# Mutating a minibinder against a putative NTP pyrophosphohydrolase

A tyrosine on a β-strand marks the centre of this site, offering both its backbone for strand pairing and its ring for packing. The target is a putative NTP pyrophosphohydrolase from Rhizobiaceae, possibly one domain of it, and the binder had 64 residues. All structures and binding effects described here were computed, and none was measured.

Target sequence: MRGSAANQVGAICFRANPDGILEVLLITTRETHRWTIPKGWPIHGLQPHEVAQREAWEEAGVKGKAKKKPYVYYTYLKRAKNNRSIQCVVEVHLLRVKKVRFTFPECRERVLAWLPPTEASSRVPERELKSLISGLAAKFSSGETGK

Starting binder: QNVIEVKIVLHFNADGKEKTFEAPVFIDLDDKSEKERQEIIELIARKFKKKYLKKILKKKKKKQ

Folding the sequences together gives this model.
Amino acid sequence: MRGSAANQVGAICFRANPDGILEVLLITTRETHRWTIPKGWPIHGLQPHEVAQREAWEEAGVKGKAKKKPYVYYTYLKRAKNNRSIQCVVEVHLLRVKKVRFTFPECRERVLAWLPPTEASSRVPERELKSLISGLAAKFSSGETGK
Amino acid sequence: QNVIEVKIVLHFNADGKEKTFEAPVFIDLDDKSEKERQEIIELIARKFKKKYLKKILKKKKKKQ
């Protein structure tokens, strides 16, 4: 049963590998091990891009600079405890990676993968997120993300 | 094939203080009813309205 939409904030953490090829970060969900991006609920006192940075750190050990302007939005259906479904709208911020740490708050609960956009898209089950990721290579080739 | 990028344009104007926001949204048309699409749009609109109002209130405090 769907009653109302809920808000989350997510991060597209991006970097160039040594060959200059764009990579983006996927992580697994804790319970169902589905591939997604770092994301979470709004945090009181933090702006959305600051939430994106916090989630990238807590869930993936990524430190970087998130752009303030939202990049895009996508949706997914989140199953709640009482078997209800919640439509979640995710505000996505691009995050340029500065450092990656192997010890971080959720390092024992998450599997991480750094992948080119096409491979990342193929792993993601959510169709809106899949489409959003598959378009990232064109975005970076045009220089629209700002270096 | 039925995921599209929809650009929602939100225009706010209170007391001559105009602001326009663009909100690109990826939506799966096969998985969303008209009601569900409306709910998504309304949630995004509320986020930008809240942001706009905070800017106006913050500006009023500085003027006092």

The binder's second strand paired with the backbone of that tyrosine, target Tyr73, while its helix lay across target Asn7, Thr75, Gln87 and Val89. Each step was made on, and compared with, the best design so far, called the parent.

## 1. Lys47 to Ala

Mutating binder Lys47 to Ala was predicted to diminish binding. This helix lysine had hydrogen-bonded to and packed against target Asn7 and formed a salt bridge with Glu91. The variant could not be placed reliably, perhaps because alanine is too short to reach either.

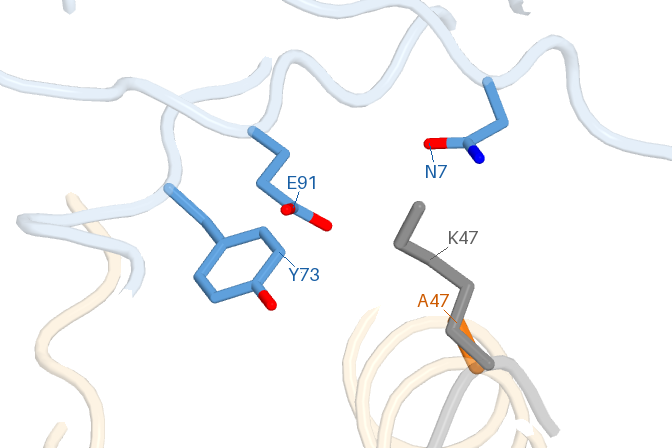
Lys47 to Ala near target Asn7, Tyr73 and Glu91, with the old side chain gray, the new one orange and target residues blue. In every panel, a dashed line is a polar contact in that particular model; the discussion ignores those that don't recur across predictions.

## 2. Lys32 to Tyr

With binder Lys32 changed to Tyr, predicted binding was weaker. From its loop, the lysine had made a hydrogen bond to target Thr75, packed on Gln87 and paired with the charge of Glu128. The new pose was uncertain, but a neutral ring cannot supply that salt bridge.

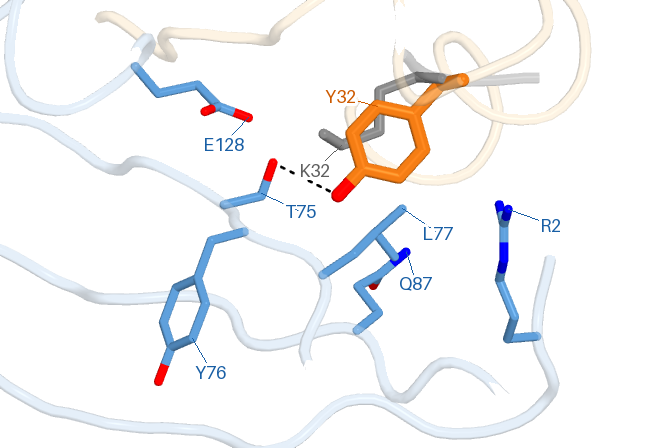
Lys32 to Tyr beside target Thr75, Gln87 and Glu128.

## 3. Phe26 to Leu, Glu39 to Gly, Ile44 to Pro

Phe26 to Leu, Glu39 to Gly and Ile44 to Pro together gave a poorer predicted binder, with no dependable pose. On the pairing strand, Phe26 had rested against target Val72, Glu128, Ser131 and Leu132. In the helix, Ile44 had packed on target Tyr73 and Val89, while Glu39 only grazed the target's N-terminal loop. Glycine and proline both destabilize helices, a plausible cause, although no mutation was isolated.

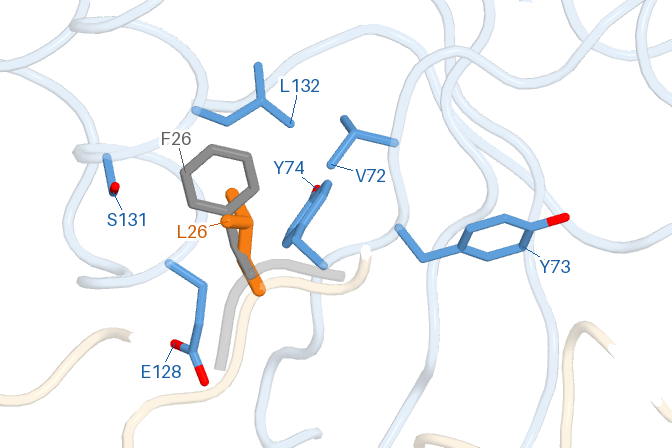
Phe26 to Leu among target Val72, Glu128, Ser131 and Leu132.

## 4. Val3 to Lys

Changing binder Val3, on the first strand, to Lys left predicted binding about the same. Valine had packed on target Arg127, Glu128 and Ser131, whereas lysine made no lasting contact. New packing and backbone pairing between the second strand and target Tyr74 and Thr75 may have offset this and the loss of binder Lys32's hydrogen bond. The parent was retained.

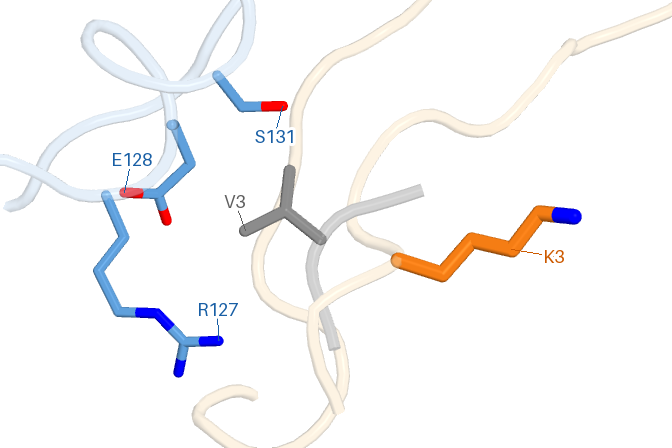
Val3 to Lys near target Arg127, Glu128 and Ser131.

## 5. Phe26 to Glu, Asp28 to Met, Glu39 to Lys

The modelled interaction became far weaker with Phe26 to Glu, Asp28 to Met and Glu39 to Lys. Binder Asp28, on the pairing strand, had formed a salt bridge with target Arg127, which methionine cannot do. Glu26 would also bring an acid toward target Val72, Leu132 and the like-charged Glu128. Either could have contributed, but the pose was unreliable.

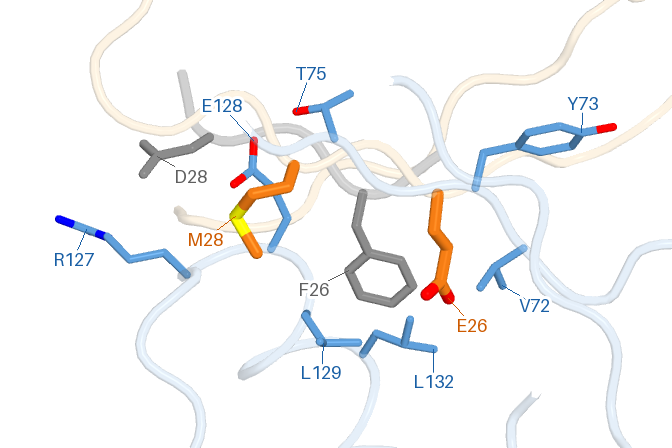
Asp28 to Met and Phe26 to Glu, laid onto the parent's pose, near target Val72, Arg127, Glu128 and Leu132.

## 6. Lys32 to Asn, Glu39 to His, Leu43 to Tyr

A variant with Lys32 to Asn, Glu39 to His and Leu43 to Tyr came out behind in the prediction and lacked a trustworthy placement. Asparagine removed the charge that had paired with target Glu128. Helix residue Leu43 had fitted against target Ala5, Ala6, Asn7 and Val89, where tyrosine may have been too bulky. The effects could not be separated.

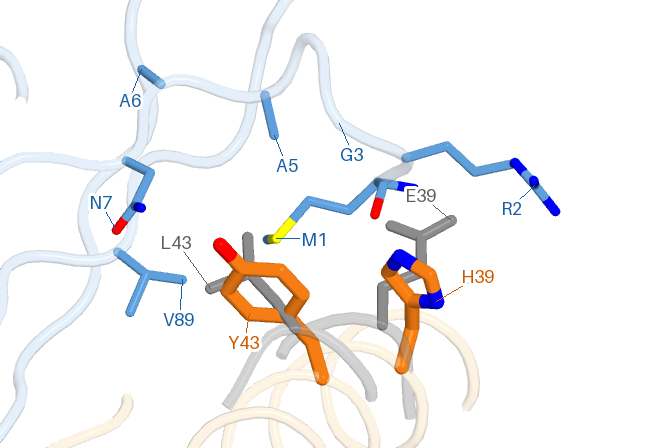
Leu43 to Tyr and Glu39 to His near target Gly3, Ala5, Asn7 and Val89.

## 7. Ile27 to Asn

Binder Ile27 to Asn weakened predicted binding and left the pose in doubt. The isoleucine had only brushed target Glu128, so contacts explained little. A hydrophobic residue here may support the binder's own fold.

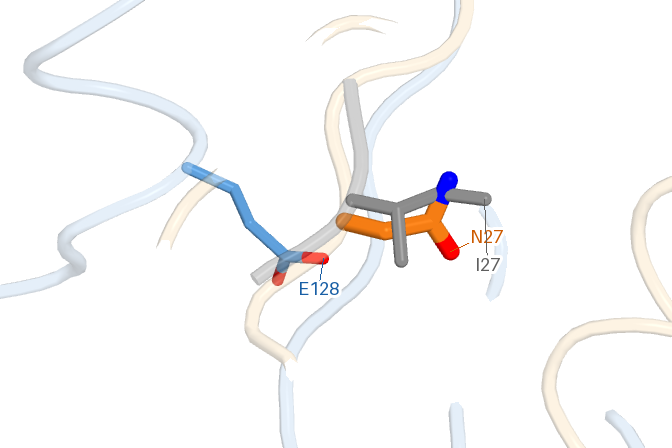
Ile27 to Asn near target Glu128.

## 8. Phe26 to Ile

Binder Phe26 to Ile was predicted to boost binding and was carried forward. Isoleucine kept the packing on target Val72, Glu128, Ser131 and Leu132 and the backbone bond to Tyr73. Binder Asp28 also no longer sat close to the negative charge of target Glu128. Isoleucine may have fitted this patch better than the ring while retaining enough bulk to cover it.

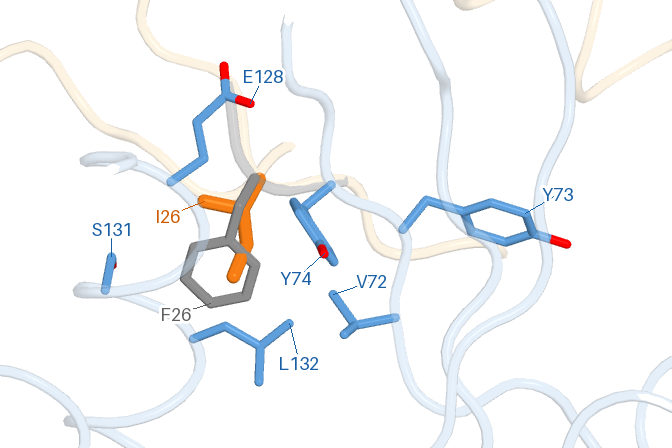
Phe26 to Ile among target Val72, Tyr73, Glu128 and Leu132.

## 9. Lys32 to Tyr

On the new parent, binder Lys32 to Tyr gave a far poorer predicted binder. The lysine had still engaged target Thr75, Gln87 and Glu128, and the variant again had no reliable pose. This supported the inference that a flexible, positive side chain suits the position.

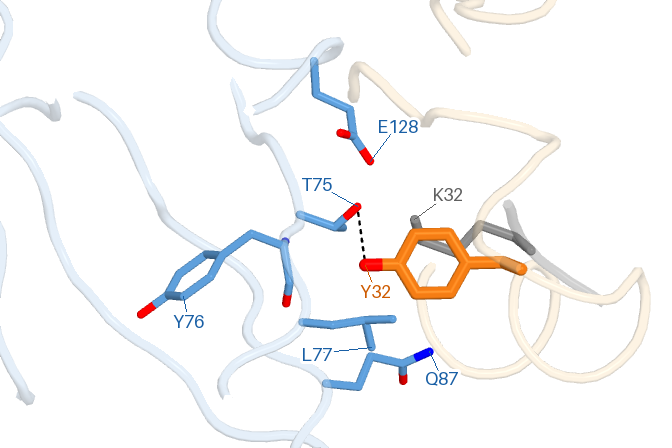
Lys32 to Tyr near target Thr75, Gln87 and Glu128.

## 10. Ile40 to Gln

Predicted binding was much weaker after binder Ile40 was mutated to Gln. This helix residue had covered target Thr75, Gln87 and Val89. The new arrangement was uncertain, but a polar amide would probably be a poor substitute against the methyl groups of threonine and valine.

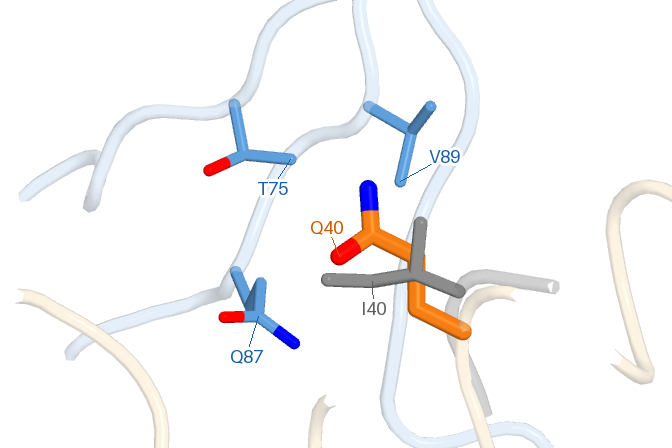
Ile40 to Gln, laid onto the parent's pose, against target Thr75, Gln87 and Val89.

## 11. Ile26 to Val, Glu36 to Phe, Glu42 to Leu

Combining Ile26 to Val, Glu36 to Phe and Glu42 to Leu was predicted to diminish binding greatly. The smaller valine kept its hold on target Tyr73 and Glu128 but lost Val72, Ser131 and Leu132, and binder Asp28 again approached the like charge of Glu128. In the helix, Phe36 gained packing on target Thr75 and Gln87, and position 42 still made no steady contact. Binder Ile40, Leu43 and Ile44 each lost some packing, suggesting that both strand and helix sat less snugly.

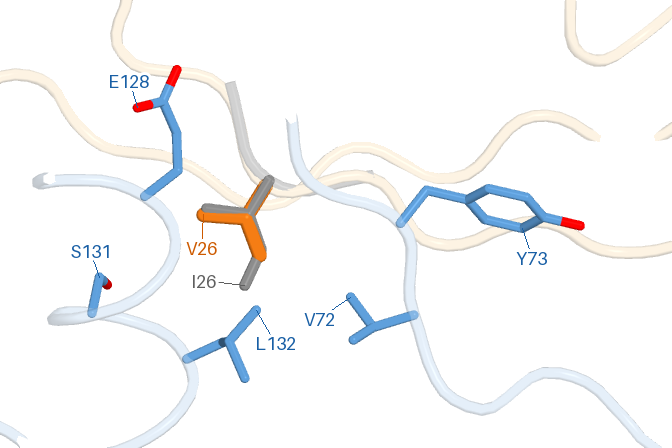
Ile26 to Val among target Val72, Glu128, Ser131 and Leu132.

## 12. Ile27 to Asn, Glu36 to Ser

Ile27 to Asn with Glu36 to Ser came out far behind in the prediction, without a credible pose. These binder residues had only skimmed target Glu128 and Gln87, respectively. As in step 7, a polar residue at 27 may have unsettled the binder, though serine could also have contributed.

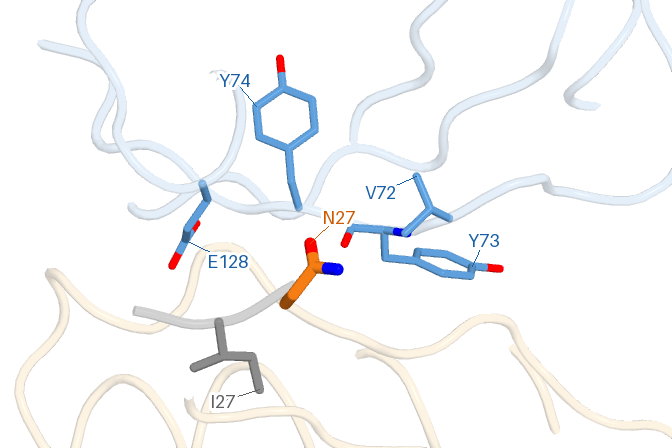
Ile27 to Asn, laid onto the parent's pose, near target Tyr73 and Glu128.

## 13. Ile27 to Leu

The modelled interaction grew stronger with binder Ile27 to Leu, which joined the parent. Contacts did not explain the gain: leucine also only grazed target Glu128, while binder Ile26 lost target Leu132 and binder Lys32 lost target Gln87. Unlike asparagine, leucine kept the position hydrophobic.

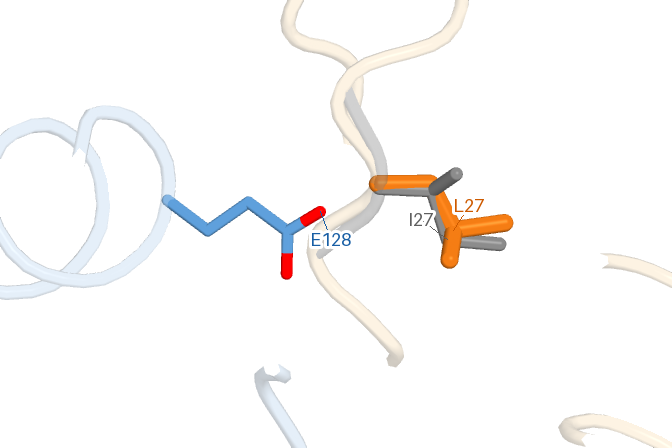
Ile27 to Leu near target Glu128.

## 14. Pro24 to Phe, Lys32 to Tyr, Leu43 to Ile

Pro24 to Phe, Lys32 to Tyr and Leu43 to Ile made predicted binding far weaker. On the pairing strand, Phe24 kept the backbone bond to target Tyr73 but lost proline's packing on Val72. Tyr32 hydrogen-bonded to target Thr75 and Gln87, yet gave up the Glu128 salt bridge. Ile43 lost nearly all of leucine's packing, and binder Ile40 left target Val89. These losses probably outweighed the new contacts.

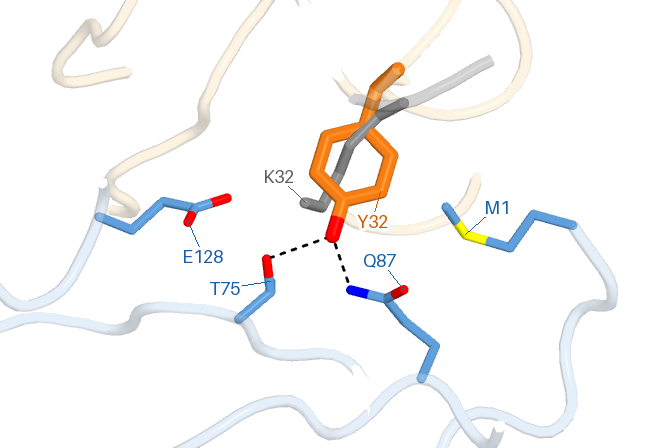
Lys32 to Tyr among target Met1, Thr75, Gln87 and Glu128.

## 15. Pro24 to Tyr, Asp31 to Lys

Pro24 to Tyr with Asp31 to Lys produced a better predicted binder, and both were kept. Tyr24 retained the backbone bond to target Tyr73 but not the packing on Val72. In the loop, Asp31 had brushed target Arg2, and lysine made no steady contact. Any benefit may have been indirect, since binder Ile26 regained target Leu132 and binder Lys47 now packed on target Tyr73. Neither mutation was tested alone.

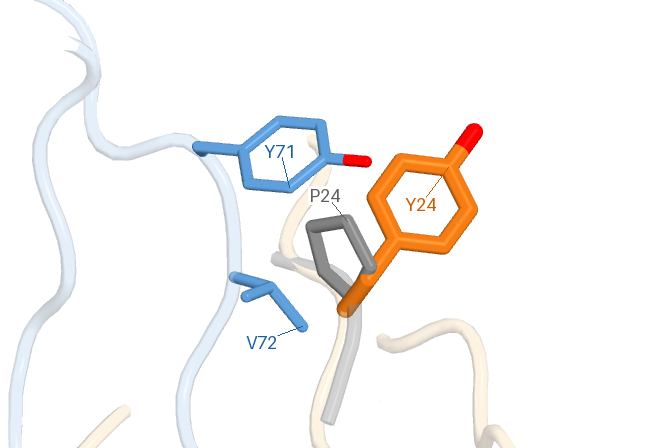
Pro24 to Tyr beside target Tyr71 and Val72.

## 16. Gln1 to Asn, Lys47 to Leu, Lys51 to Tyr

With Gln1 to Asn, Lys47 to Leu and Lys51 to Tyr, predicted binding was stronger, and all were carried forward. Asn1 turned a glancing contact with target Arg127 into a hydrogen bond. Leu47 still packed on target Asn7 but gave up the hydrogen bond, the Glu91 salt bridge and contact with Tyr73. Further along the helix, Tyr51 reached target Pro48, where lysine had made no steady contact. The unchanged binder Tyr52 now packed on target Pro70 and hydrogen-bonded to Glu91. Rings pack well on prolines, so this extended surface may have repaid the lost salt bridge, although credit belonged to the set.

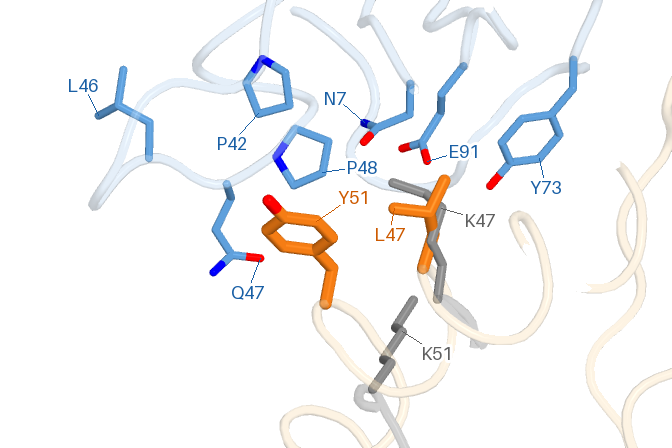
Lys47 to Leu and Lys51 to Tyr near target Asn7, Pro48 and Glu91.

## 17. Ile44 to Ala

Binder Ile44 to Ala came out behind in the prediction and was not kept. Alanine still touched target Tyr73 but no longer reached Val89. Some contacts appeared elsewhere, but binder Tyr51 and Tyr52 lost their target prolines, suggesting that isoleucine's bulk helped seat the helix.

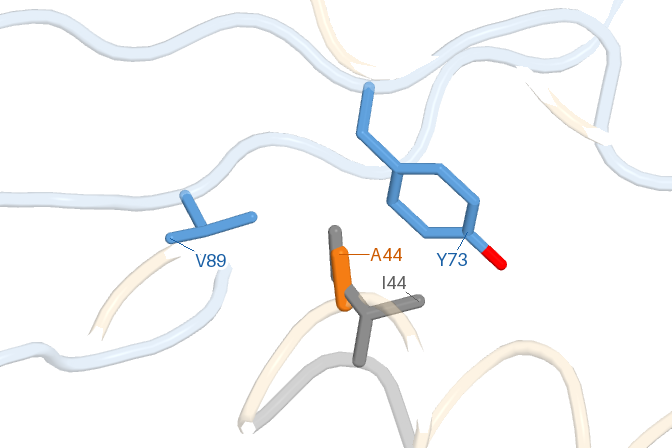
Ile44 to Ala against target Tyr73 and Val89.

## The final design and what the target favors

The design from step 16 was the best overall, a far better predicted binder than the start, with a confidently modelled interface. It carried Gln1 to Asn, Pro24 to Tyr, Phe26 to Ile, Ile27 to Leu, Asp31 to Lys, Lys47 to Leu and Lys51 to Tyr.

Final binder: NNVIEVKIVLHFNADGKEKTFEAYVILDLDKKSEKERQEIIELIARLFKKYYLKKILKKKKKKQ

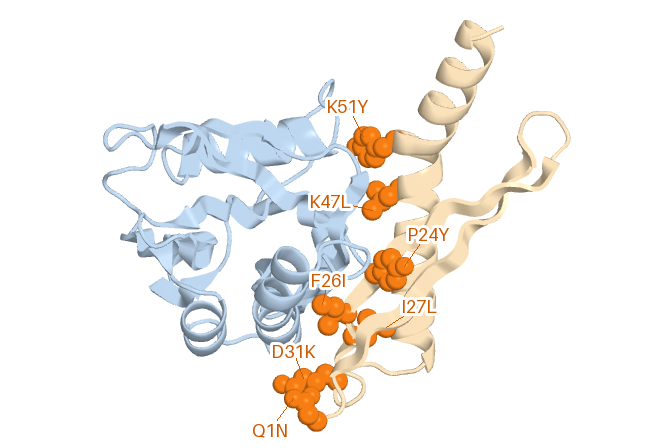
The final complex, with the target pale blue, the binder pale orange and side chains that differ from the start as orange spheres.

The predictions favored a binder strand paired with target Tyr73 through the backbone of positions 24 and 26. Isoleucine at 26 suited the patch around target Val72 and Leu132, and leucine was preferred at 27. Complementary charges lay alongside, with binder Asp28 and Asp30 meeting target Arg127 and binder Lys32 meeting target Glu128.

On the helix, they favored sizeable aliphatic side chains, Ile40, Leu43 and Ile44, around target Val89. Binder Leu47 on target Asn7 worked as part of a set in which binder Tyr51 and Tyr52 covered target Pro48, Pro70 and Glu91.

They argued against tyrosine at binder position 32, polar amides at 27 or 40, and alanine at 44 or 47. Valine or glutamate at 26, replacements for Leu43 and helix-breaking residues also appeared unfavorable, though only in combination with other mutations.